Engineer: How does a small protein grip a site that mixes exposed strands and greasy side chains with charged residues? The target is an endonuclease domain-containing protein from the Bacteroidota/Chlorobiota group.

The target sequence: MSSQRLIIVRRCRELRKRITPAESAVWEIVRNRKFNNLKFLRQPPIIHNLINGQLYYFIADFYCAKLKLVIEIDGASHNESKDYDLMRDTILTEYGLTTLRIKNDDAVNEKTLIQILSEAIKQKG

The starting 66-residue minibinder: MIFLMKIGNKAFEFVPDSEEGLEEKYIALIEKLGSIIAESLSKGLSEEEAYKKAEKFLKKFKKKLQ

Co-folded model of the target and the binder:
Amino acid sequence: MSSQRLIIVRRCRELRKRITPAESAVWEIVRNRKFNNLKFLRQPPIIHNLINGQLYYFIADFYCAKLKLVIEIDGASHNESKDYDLMRDTILTEYGLTTLRIKNDDAVNEKTLIQILSEAIKQKG
Amino acid sequence: MIFLMKIGNKAFEFVPDSEEGLEEKYIALIEKLGSIIAESLSKGLSEEEAYKKAEKFLKKFKKKLQ
């Protein structure tokens, strides 16, 4: 029975209760296996370390396990530095995960969004 | 295979089912693996022996999910 486990689960659930227009646009395309019969999760925890009993994790905007693909909406984490983004991407790449970053403006344009998602799937291999 | 995690110097790989709502179960698994390793080391087992015990537990856990 771990308080940090409960904190992480609660945080994921709270993030799922709120959705931006960009997140909603992506979710409408990928939910319920509508995009290429792929299962996407929204706001799942990605736990990358356990050090001295402490869990270290990120919460992805979207995640597809079959493709090892994390999707991040650019600007979802306000005031994020480029150093933090590089650290996150390095950690995820170390575990074989690819990060697709989508700009807010691109995500709300349906044709652009579908093109971005389709290209990402084509490159997964 | 997708996965997550380094505990000490050992990387453990677990493919989460893509179903929503399972994060608590996976976090509990990670904590259990860490507990097995910590307990093993405190009893005087080597790191190699401790990691093997954790791997055995993970294999049993994976079978139960099928």

Analyst: It has to pair backbones, cover nonpolar surface and accommodate charges all at once. Every structure and outcome here is a computed prediction, not a measurement. Each mutant is made from the reference, the best design so far, and compared with it.

Engineer: Take p.Leu4Glu. This leucine in the binder's strand grazes target Ile46, Ile47 and Tyr95.

Analyst: Predicted affinity is lower, and no reliable binding arrangement emerges. An acid probably sits poorly beside those largely nonpolar residues.

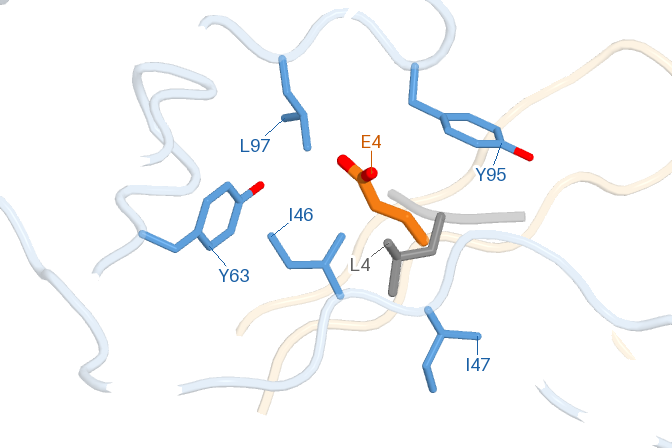
The p.Leu4Glu replacement near target Ile46, Ile47 and Tyr95, with the old side chain gray, the new one orange and target residues blue. Dashes in these pictures mark polar contacts in a single prediction; only those that persist from model to model count as bonds in the text.

Engineer: What about p.Ile2Phe? The binder's loop isoleucine rests against target Tyr63, Ala65 and Lys68.

Analyst: Predicted affinity is essentially unchanged, so the reference stays. Phenylalanine makes a backbone hydrogen bond to target Tyr63 and contacts Ala65 and Lys66, apparently an even trade.

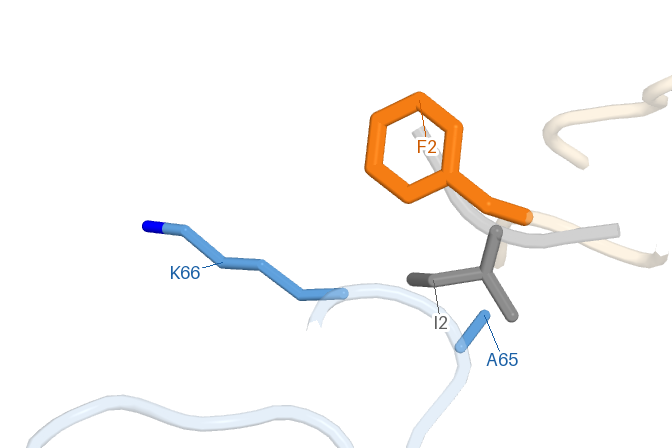
The p.Ile2Phe replacement beside target Ala65 and Lys66.

Engineer: In the binder's first helix, consider p.Glu23Gln/p.Glu31Ser. Glu23 forms a salt bridge with target Arg16 and touches Pro45. Glu31 pairs with target Arg5, hydrogen-bonds to Ser2 and touches Leu55.

Analyst: Predicted affinity decreases, leaving the complex ill defined. Neutral side chains cannot form those salt bridges, a likely cause, though either replacement could dominate.

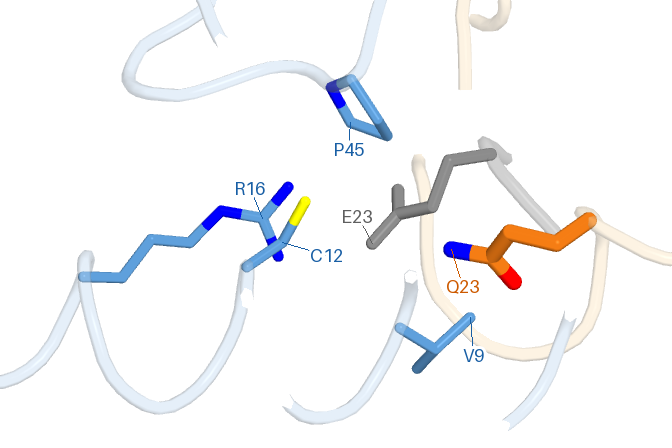
The p.Glu23Gln replacement near target Arg16 and Pro45.

Engineer: And p.Ala28Asp, where the binder's helical alanine lies against target Arg5?

Analyst: This mutant has lower predicted affinity and no dependable placement. Despite the opposite charges, the position may favor nonpolar contact with arginine's hydrocarbon stem. Aspartate also tends to weaken helices.

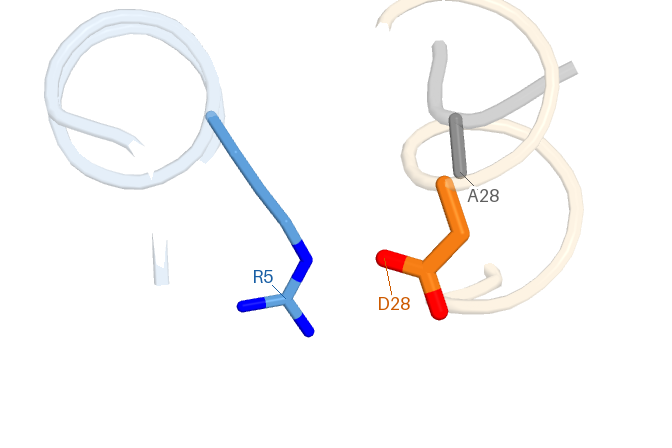
The p.Ala28Asp replacement beside target Arg5.

Engineer: Try p.Ile2Lys/p.Gly8Trp, both in binder loops. Ile2 contacts target Tyr63, Ala65 and Lys68, while Gly8 brushes Leu50.

Analyst: Predicted affinity increases, making this the reference. The binder shifts: its Trp8 meets target Ile47, and its Lys2 grazes Tyr95. Binder Met5, Asn9 and Phe12 gain contacts with target Tyr95, Tyr63 and Ala65, respectively, while binder Lys6 loses its backbone pairing with His48 and Leu50. New packing may outweigh that loss, but neither replacement is isolated.

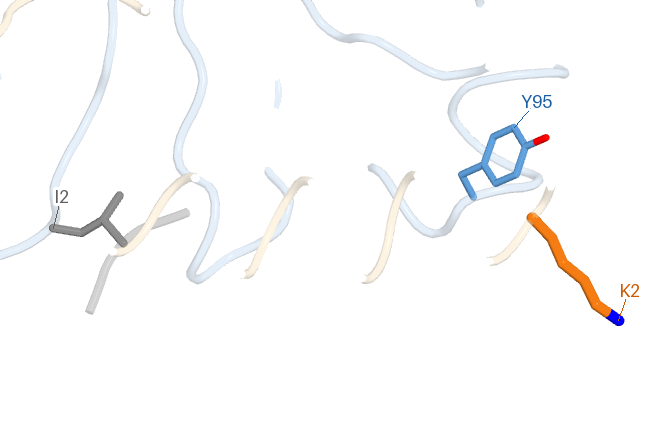
The p.Ile2Lys replacement near target Tyr95.

Engineer: Now p.Trp8Gly/p.Ser18Phe/p.Ala28Phe. Binder Trp8 leans on target Ile47, the binder's loop Ser18 skims Lys39, and its Ala28 touches Arg5.

Analyst: Predicted affinity is higher, and all three carry forward. With another shift, binder Gly8 pairs backbones with target Leu50, and binder Lys6 regains its pairing with His48 and Leu50. Binder Phe18 covers target Leu41 and bonds through its backbone to Lys39, while binder Phe28 lies against Arg5. The binder's Asn9 and Phe12 contacts disappear. Strand pairing plus aromatic packing plausibly explains the gain.

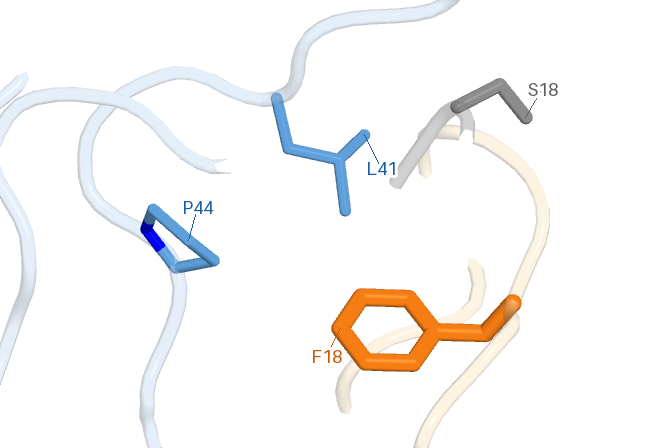
The p.Ser18Phe replacement beside target Leu41 and Pro44.

Engineer: What follows from p.Asp17Tyr/p.Tyr26Phe? The binder's loop Asp17 touches target Ala65. Its helical Tyr26 covers target Pro45 and Ile47 and hydrogen-bonds to the Ile47 backbone.

Analyst: Predicted affinity decreases sharply, with no convincing complex. Phenylalanine lacks the hydroxyl for that bond, and tyrosine may crowd the loop. Either could be responsible.

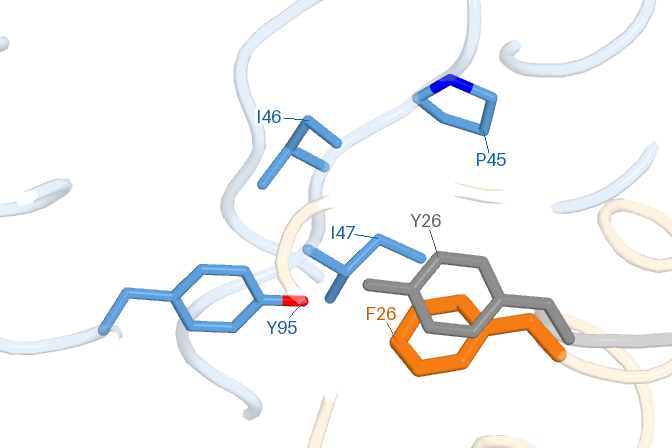
The p.Tyr26Phe replacement near target Pro45, Ile46 and Ile47.

Engineer: Consider p.Lys2Glu/p.Lys6Glu/p.Ile7Phe. Binder Lys2 lightly touches target Lys68, Glu94, Tyr95 and Gly96. In the binder's strand, Lys6 pairs with target His48 and Leu50, and Ile7 contacts Leu50.

Analyst: Predicted affinity is much lower, and the binder's position is uncertain. Backbone bonds do not require lysine, so I suspect the charge reversals, perhaps through repulsion from target Glu94, or the bulkier ring.

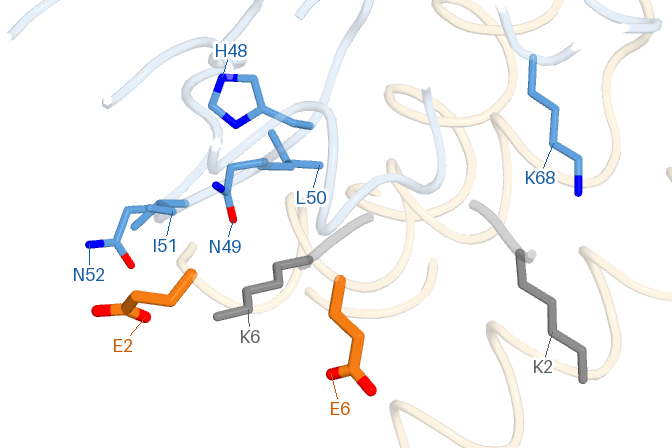
The p.Lys6Glu and p.Lys2Glu replacements, with target His48, Asn49, Leu50 and Lys68.

Engineer: How does p.Leu4Asn/p.Pro16Met fare? Binder Leu4 now skims target His48, Glu94 and Tyr95. The binder's loop Pro16 touches target Tyr95 and makes a backbone bond to Tyr63.

Analyst: Predicted affinity decreases. The binder slides, with its Asn4 taking over from its Lys6 in pairing with target His48, and also bonding to Leu50 and Tyr95. Binder Met16 finds no lasting contact. The new hydrogen bonds apparently fail to offset those losses.

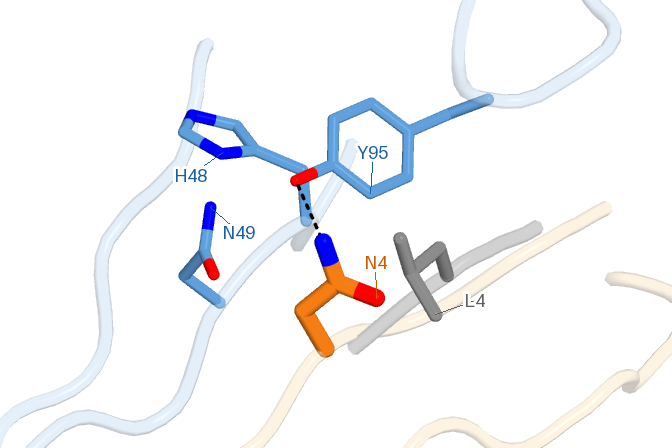
The p.Leu4Asn replacement near target His48, Asn49 and Tyr95.

Engineer: What of p.Phe3Thr? This binder loop phenylalanine sits against target Tyr95.

Analyst: Predicted affinity increases, so threonine joins the reference. It keeps that contact and adds a hydrogen bond to target Lys68, while the backbone of binder Phe14 gains one to Tyr95. A small polar side chain seems to suit this spot.

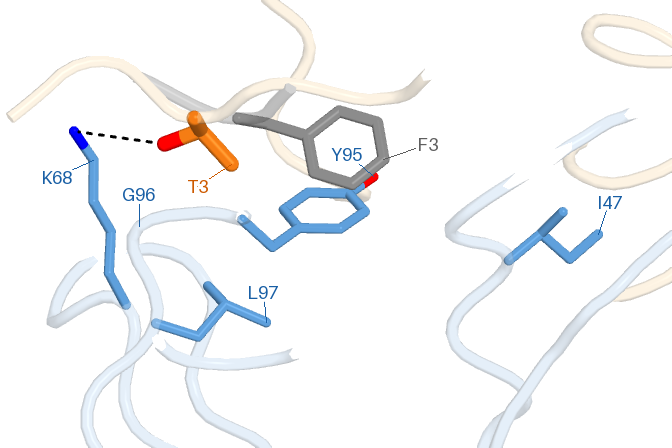
The p.Phe3Thr replacement beside target Lys68 and Tyr95.

Engineer: Take p.Leu4Phe/p.Glu24Asn/p.Gln66Asn. Binder Leu4 now pairs backbones with target Tyr95, and the binder's helical Glu24 forms a salt bridge with Arg5. Its terminal Gln66 has no persistent contact.

Analyst: Predicted affinity is far lower, without a trustworthy arrangement. Losing the salt bridge is a plausible cause, although the ring could also disturb the strand.

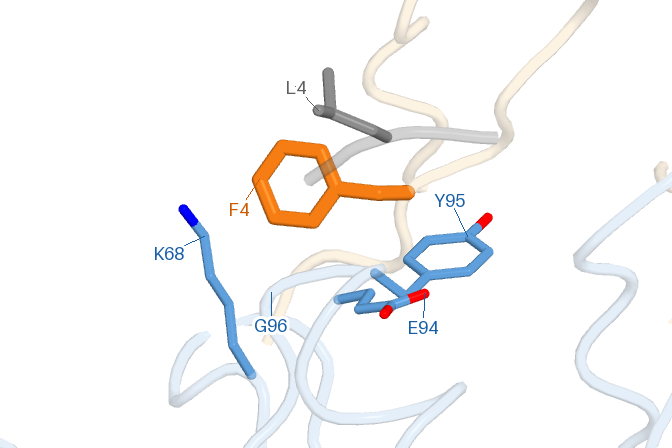
The p.Leu4Phe replacement near target Lys68, Glu94 and Tyr95.

Engineer: And p.Leu4Arg/p.Ser42Lys? Binder Leu4 has that backbone bond to target Tyr95, while Ser42, in the binder's first helix, makes no regular contact.

Analyst: The pair gives higher predicted affinity and becomes the reference. Binder Arg4 keeps the bond, and Lys42 stays off the interface. Binder Lys6 gains contact with target Asn49, while binder Ile27 loses Ile47. These contacts hardly explain the gain. Attraction between binder Arg4 and target Glu94 is conceivable, but no salt bridge appears.

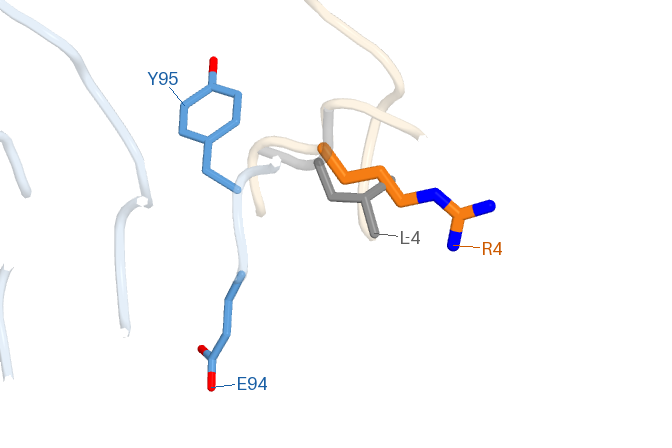
The p.Leu4Arg replacement near target Glu94 and Tyr95.

Engineer: What does p.Pro16Phe do? The binder's proline nestles against target Ile46, Tyr63 and Tyr95, with a backbone bond to Tyr63.

Analyst: Predicted affinity decreases greatly. Like methionine earlier, phenylalanine holds no stable contact. The binder moves, and its Thr3 and Arg4 lose their bonds to target Lys68 and Tyr95. Proline's compact, rigid ring probably shapes the loop to fit.

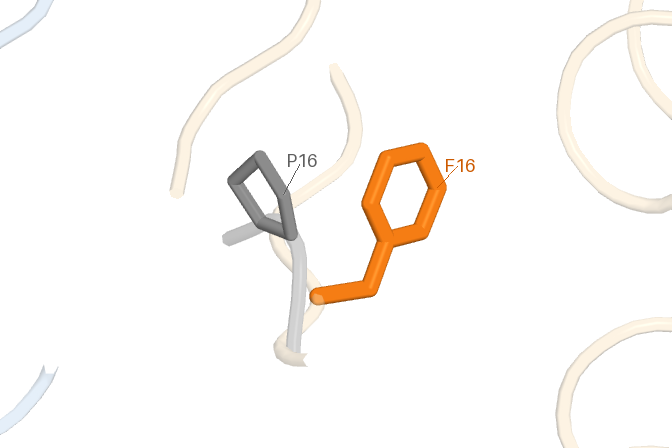
The p.Pro16Phe replacement, with no target residue close enough to draw.

Engineer: Consider p.Ile7Leu/p.Val15Ile/p.Asp17Glu. Binder Ile7 touches target Leu50. The binder's loop Val15 and Asp17 both contact target Ala65, and Asp17 forms a salt bridge with Lys39.

Analyst: Predicted affinity is much lower. None of the replacements maintains a contact, and binder Thr3 and Arg4 lose their hydrogen bonds, despite gains along the helix. The chemistry is conserved, so shape and length probably matter, though the individual effects are inseparable.

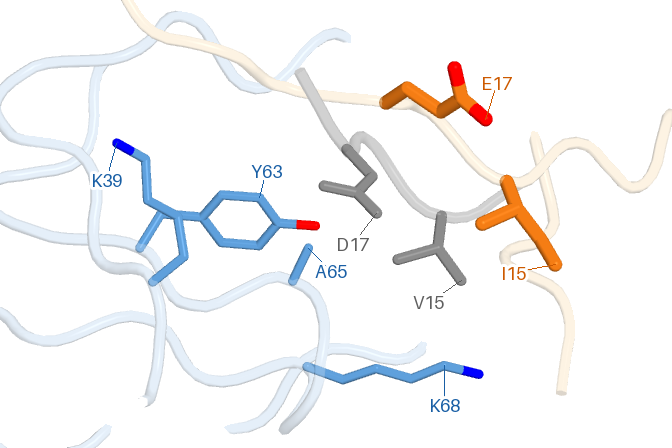
The p.Val15Ile and p.Asp17Glu replacements near target Lys39, Tyr63 and Ala65.

Engineer: Try p.Thr3Ile/p.Phe18Glu/p.Lys59Asp. Binder Thr3 bonds to target Lys68 and touches Tyr95. Binder Phe18 covers target Leu41 and Pro44, with a backbone bond to Lys39. Lys59, in the binder's second helix, has no sustained contact.

Analyst: A large decrease in predicted affinity follows, and the complex is unresolved. Removing a hydroxyl and putting charge on a greasy patch could both contribute.

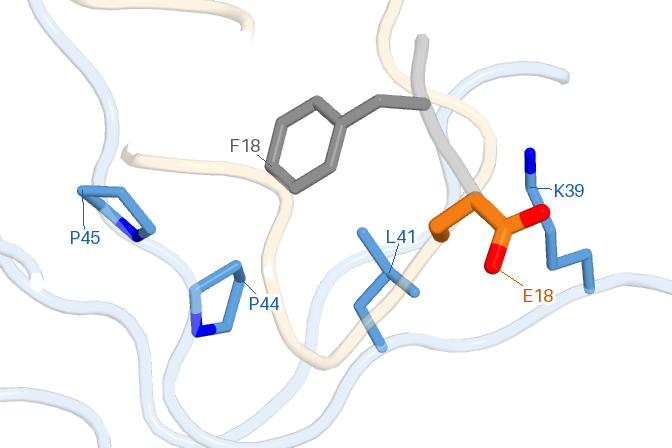
The p.Phe18Glu replacement near target Lys39, Leu41 and Pro44.

Engineer: What about p.Gly8Glu/p.Asp17Glu/p.Glu19Ile, all in binder loops? Gly8 pairs backbones with target Leu50. Asp17 and Glu19 both form salt bridges with target Lys39, and Asp17 touches Ala65.

Analyst: Predicted affinity decreases steeply, and no credible placement remains. Isoleucine removes one of the acids, while the new glutamates may disturb the other salt bridge and the strand pairing.

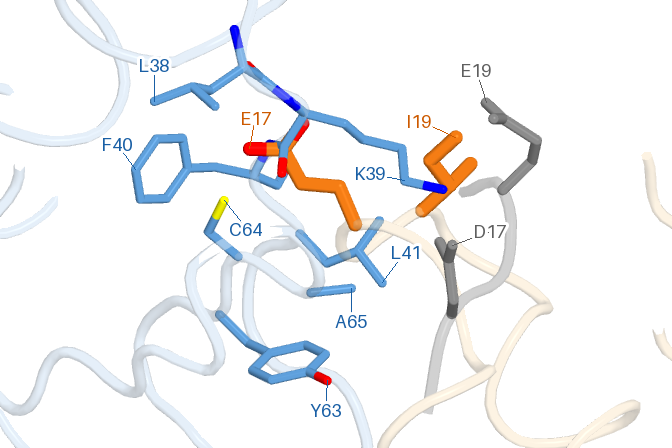
The p.Asp17Glu and p.Glu19Ile replacements near target Lys39, Leu41 and Ala65.

Engineer: Which design is best overall?

Analyst: The one carrying p.Ile2Lys/p.Phe3Thr/p.Leu4Arg/p.Ser18Phe/p.Ala28Phe/p.Ser42Lys. Its predicted affinity is far higher than the starting design's, and its interface is modelled with confidence.

Its sequence: MKTRMKIGNKAFEFVPDFEEGLEEKYIFLIEKLGSIIAESLKKGLSEEEAYKKAEKFLKKFKKKLQ

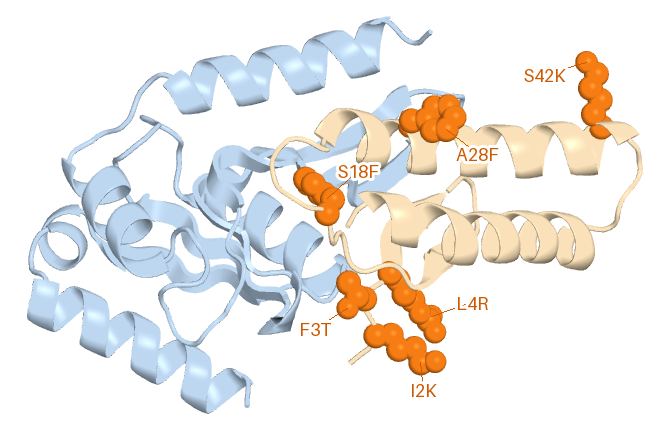
The final complex, with the target pale blue, the binder pale orange and side chains differing from the start as orange spheres.

Engineer: So what does this target want from a binder?

Analyst: The predictions favor backbone pairing, with binder Lys6 and Gly8 along target His48 and Leu50, and binder Arg4 against Tyr95. Nearby, they favor small, polar Thr3 facing target Lys68. The binder's loop does best with compact Val15 and Pro16, aromatic Phe18 over target Leu41 and Pro44, and acidic Asp17 and Glu19 at target Lys39.

In the binder's helix, the favored pattern is Glu23 facing target Arg16, Glu24 and Glu31 facing Arg5, a nonpolar residue at position 28, and Tyr26 bonding to the target's Ile47 backbone. Binder Ile7, Ile27 and Ile30 supply greasy packing.

The predictions argue against acids at binder positions 4 and 28 and against replacing Pro16 with something larger. Less certainly, since those replacements come in groups, they discourage removing the helix's acids or Tyr26's hydroxyl, making the strand more acidic, and lengthening the loop's contact residues Val15 and Asp17.